# Side-chain edits in a minibinder against a bacterial methyltransferase

The target is a bacterial class I SAM-dependent methyltransferase.

Target sequence: VRQDVRDQYAKGRHVLNLFSYTGAFSVIAASEASSTTSVDLANRSRSLTEENFGLNAIDPKSQYIYVMDTFDFYKYAARHGHSYDTIVIDPPSFARNKKRTFSVQKDYDKLITGALNILSSEGTLLLCTNASVYPLKQFKNTIKKTLEESGVDYELTEVMGLPKDFKTHPHYKPSKYLKAVFVNIRH

Starting binder sequence: SPELLILIIFLNRFMREGAMTEEDKKEFEKLVEAARKRIISEDESARRFRELAQRVFERYEQNQ

All structures and effects described here come from computation, and none has been measured in an experiment.

## The beginning of helix 1

The first step, I6L in the binder's helix 1, is predicted to improve binding. I6 lies against the target's M160, L178, A180 and F182, whereas leucine keeps only M160 and L178. The side chains are equally large and similarly hydrophobic, so a subtle difference in fit may be responsible, but the contacts do not explain the gain. I6L is carried into the parent sequence.

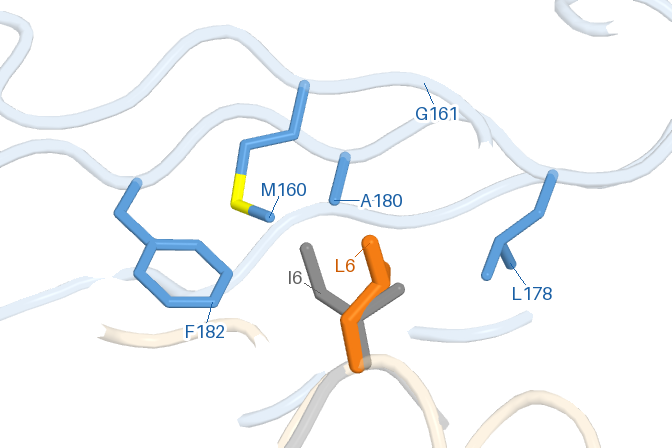
I6L beside target M160, L178, A180 and F182, with the old side chain in gray, the new one in orange and target residues in blue. Only one of the repeated predictions is pictured each time, with dashes for its possible hydrogen bonds; the description keeps to bonds found in a majority of the models.

With P2L, predicted affinity is lower. The binder's P2 rests on target E158, M160 and F182, and leucine retains these while also reaching target V5. Proline often suits the start of a helix, and its compact, rigid ring may matter more here than added contact. The parent sequence keeps P2.

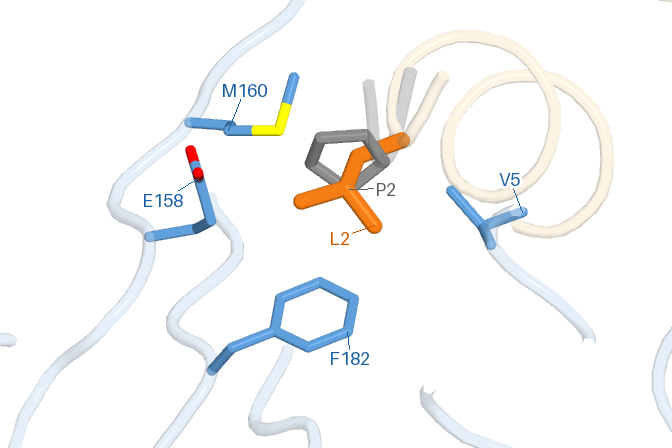
P2L with target V5, E158, M160 and F182.

P2Y, at the same position, is also predicted to impair binding. Tyrosine meets the same target residues as leucine did, while binder I9 loses target C128 and binder E42 loses target V5. The larger ring may nudge the binder out of place, and both results are consistent with a preference for proline. The edit is dropped.

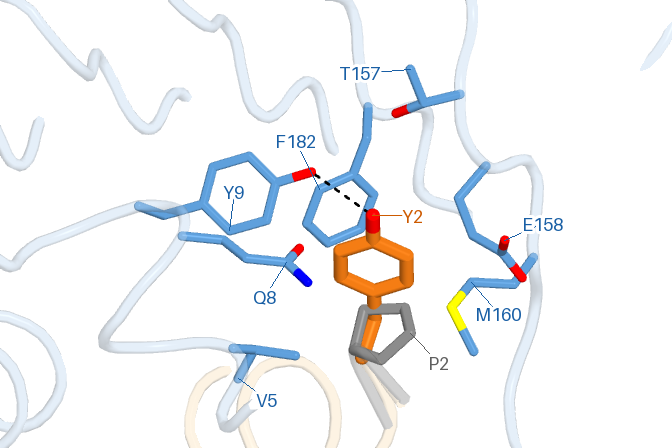
P2Y among target V5, Y9, E158, M160 and F182.

## Helix 3 and the target loop around F166

Q54E leaves predicted affinity about the same. The binder's Q54 touches target F166 and K167 and forms a hydrogen bond to the K167 backbone. Glutamate, similar in shape but without the amide's hydrogen bond donor, keeps only F166. The bond to K167 therefore seems dispensable. The parent sequence is unchanged.

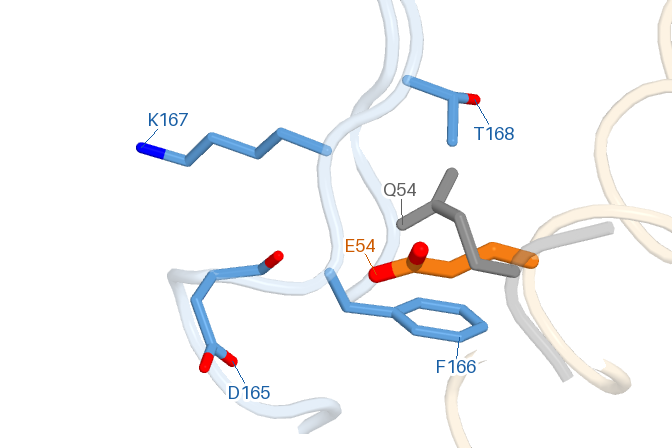
Q54E next to target F166 and K167.

The next step, E58H, has no appreciable effect on predicted binding. Binder E58 only grazes target K167, and histidine finds no stable partner. Little change is expected at so peripheral a position, even with the negative charge removed, and E58 stays.

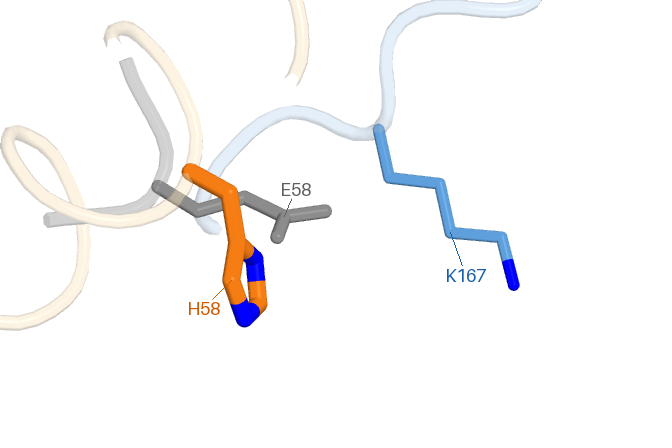
E58H near target K167.

Predicted affinity is higher with F57I. The binder's phenylalanine contacts target F166, T168 and Y177, and the smaller isoleucine keeps F166 and Y177. In helix 1, binder L6 now reaches target L162 and binder F14 reaches target Y177, although a salt bridge from binder D43 to target R2 is lost. A more compact hydrophobic side chain may let the neighboring helix settle against the target. The parent sequence now carries I6L/F57I.

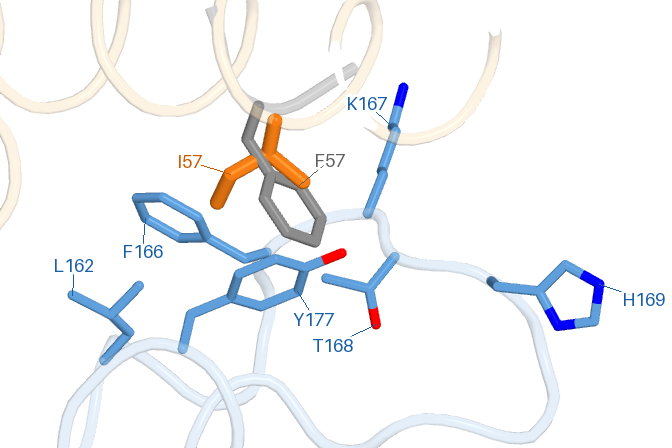
F57I with target L162, F166, T168 and Y177.

R50I is predicted to impair binding severely. Binder R50 lies along target P163 and F166 and forms a salt bridge with target D165. With isoleucine, the binder can no longer be placed reliably on the target, so there are no new contacts to compare. Arginine probably anchors this loop through both its long aliphatic stem and its positive tip, a combination that isoleucine cannot supply. R50 is retained.

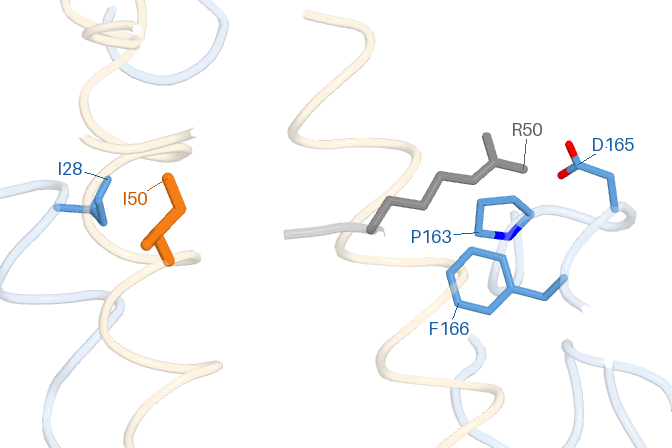
R50I laid onto the pose of the parent sequence, with target P163, D165 and F166.

## Nonpolar contacts of helices 1 and 3

Shortening a side chain in helix 1 with I9V lowers predicted affinity. Binder I9 touches target F25, D90 and C128, while valine, one carbon smaller, no longer reaches F25. New contacts elsewhere, including a hydrogen bond from binder R16 to the backbone of target D90, do not compensate. The site appears to need enough length to meet the aromatic ring, and I9 stays.

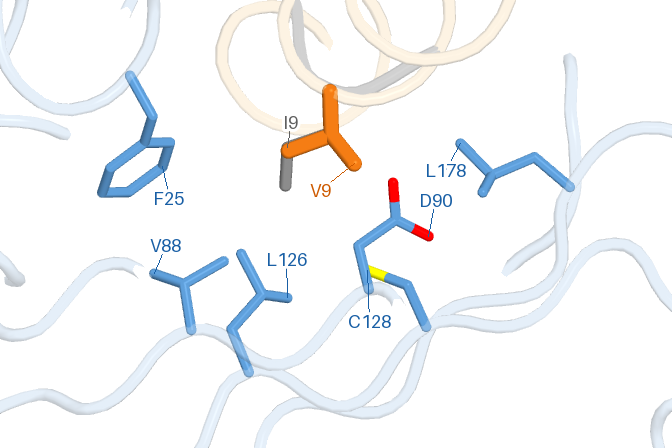
I9V among target F25, V88, D90 and C128.

L6T makes little difference to predicted binding. In the current parent sequence, L6 contacts target M160, L162 and L178, and threonine exchanges L162 for F182. Binder R13 also rearranges, giving up hydrogen bonds to target N130 and the P91 backbone and gaining one to the backbone of target Y177. Since a small, partly polar residue is tolerated, the earlier gain from leucine cannot be read as a simple demand for hydrophobic bulk. L6 is kept.

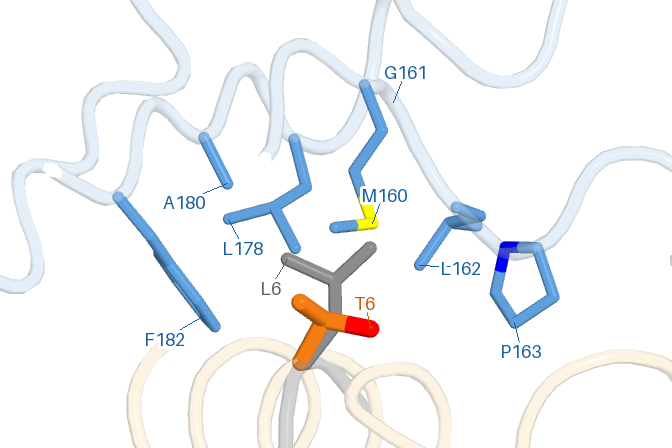
L6T with target M160, L162, L178 and F182.

In helix 3, Q54F is predicted to impair binding. Phenylalanine keeps glutamine's contact with target F166 and adds H169, but gives up K167 and its backbone hydrogen bond. Q54E lost that bond without a clear cost, so the ring's bulk is the likelier cause. In keeping with this, nearby binder E61 loses its contact with target T168 and its hydrogen bond to the H169 backbone. The edit is not adopted.

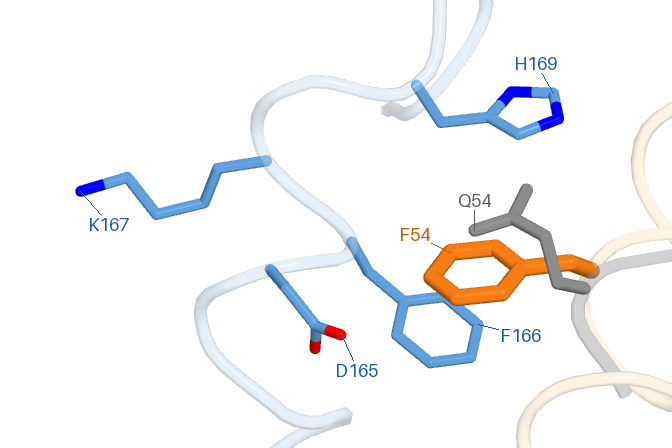
Q54F beside target F166, K167 and H169.

Predicted affinity also falls with F10H. The binder's F10 sits against target L162, Y177 and L178, whereas histidine keeps only L178, and binder F14 and Y60 both lose target Y177. A smaller, more polar ring is probably a poorer match for this largely hydrophobic patch. F10 remains in the parent sequence.

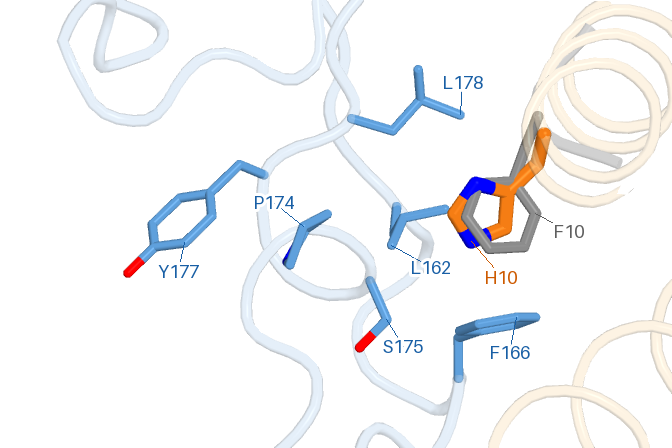
F10H among target L162, F166, Y177 and L178.

## Polar positions in helices 1 and 3

N12R gives a much lower predicted affinity. Binder N12 forms hydrogen bonds with the backbone of target S20 and with both the backbone and side chain of T22. Arginine keeps the S20 bond, touches Y21 and gains a salt bridge with target D90, but loses the T22 bonds. Binder I8, I9 and M15 also lose contact with target A24, F25 and T22, respectively. The short amide appears to fit this loop closely, while the long arginine may disturb the seating of the helix. N12 is retained.

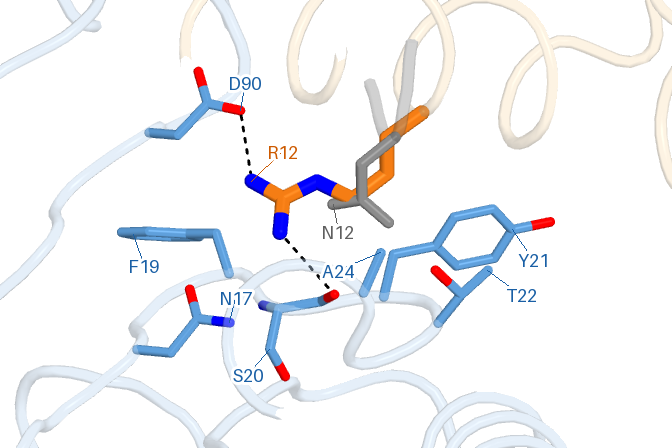
N12R with target S20, Y21, T22, A24 and D90.

The following step, E61L in helix 3, is predicted to impair binding. The binder's glutamate touches target T168, H169 and Y177, with hydrogen bonds to Y177 and the H169 backbone. Leucine has no polar tip and keeps only a contact with H169, and binder F10 and F14 lose target Y177 as well. E61 may help position that tyrosine for helix 1, and it stays in the parent sequence.

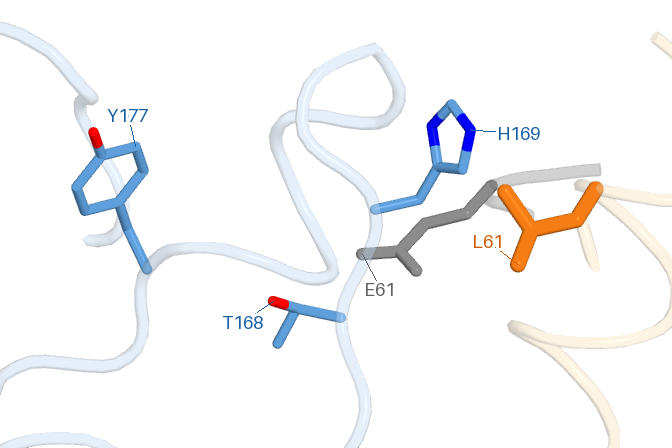
E61L next to target T168, H169 and Y177.

Predicted affinity is roughly unchanged by R16E, despite the charge reversal. Binder R16 lies against target Y21, forms a hydrogen bond to the F19 backbone and pairs with target D40. Glutamate keeps only Y21 and brings a like charge close to D40. Meanwhile, binder R13 gains hydrogen bonds to the backbones of target F19 and D90 while losing the one to P91, which may offset the loss. The parent sequence keeps R16.

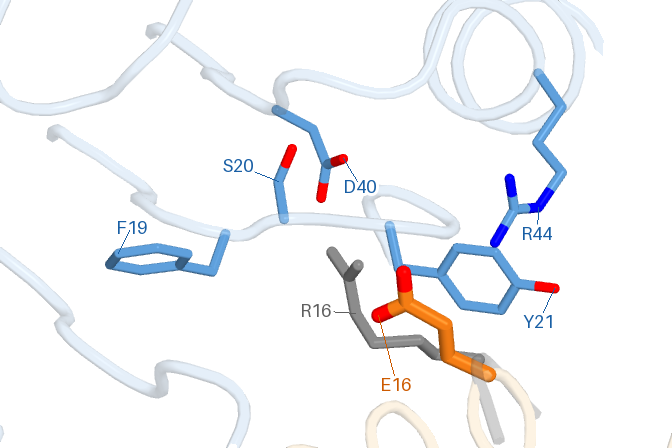
R16E with target F19, Y21 and D40.

E58D is likewise neutral for predicted binding. Aspartate, like the glutamate it replaces, makes only marginal contact with target K167, and binder L6 loses target L162 without evident cost. Together with E58H, this suggests that neither length nor charge matters much at position 58. The edit is not carried forward.

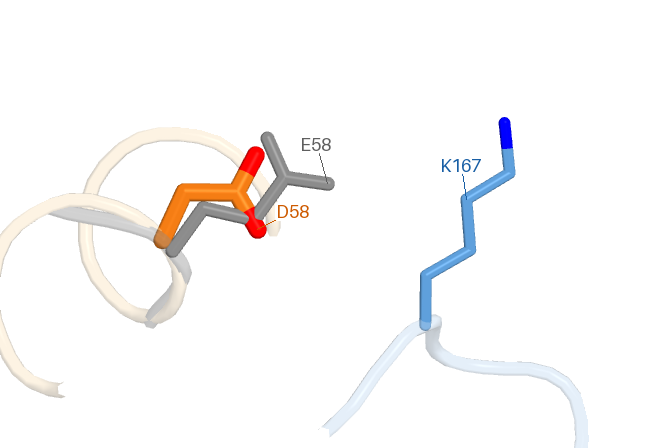
E58D near target K167.

## The interface as a whole

The best design carries I6L/F57I. Its predicted affinity is much higher than that of the starting binder, and its interface is modelled with confidence.

Final binder sequence: SPELLLLIIFLNRFMREGAMTEEDKKEFEKLVEAARKRIISEDESARRFRELAQRVIERYEQNQ

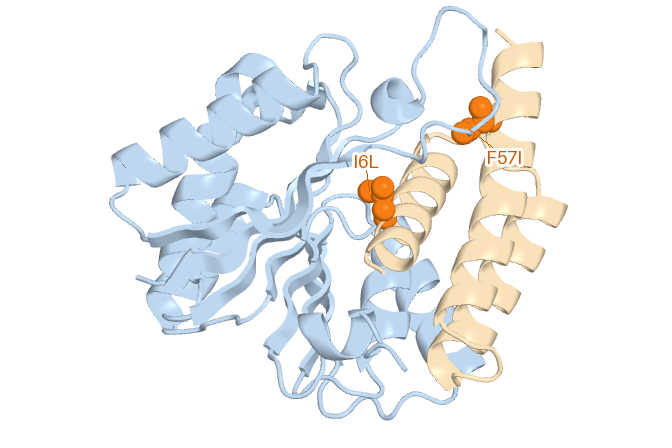
The final complex, with the target in pale blue, the binder in pale orange and the side chains of I6L/F57I as orange spheres.

The predictions favor a binder that combines closely fitted hydrophobic side chains with specific polar ones. The strongest preferences are for a short amide at binder position 12, bonded to target S20 and T22, and for arginine at position 50, spanning target P163, D165 and F166. Position 61 is best served by glutamate, which can accept hydrogen bonds from target H169 and Y177.

Among the binder's nonpolar positions, the predictions favor proline at 2, an isoleucine long enough to reach target F25 at 9, and phenylalanine against target L162, Y177 and L178 at 10. Position 57 prefers isoleucine to phenylalanine beside target F166 and Y177. Leucine is favored over isoleucine at position 6, although threonine does about as well as leucine. Position 58 accepts both replacements tried, and positions 16 and 54 tolerate glutamate.

The changes to avoid, by these predictions, are added bulk at binder positions 2, 12 and 54, a shorter side chain at 9, a polar ring at 10, and aliphatic replacements for the charged residues at 50 and 61. An extra contact or salt bridge is not expected to help when it comes at the expense of the surrounding fit.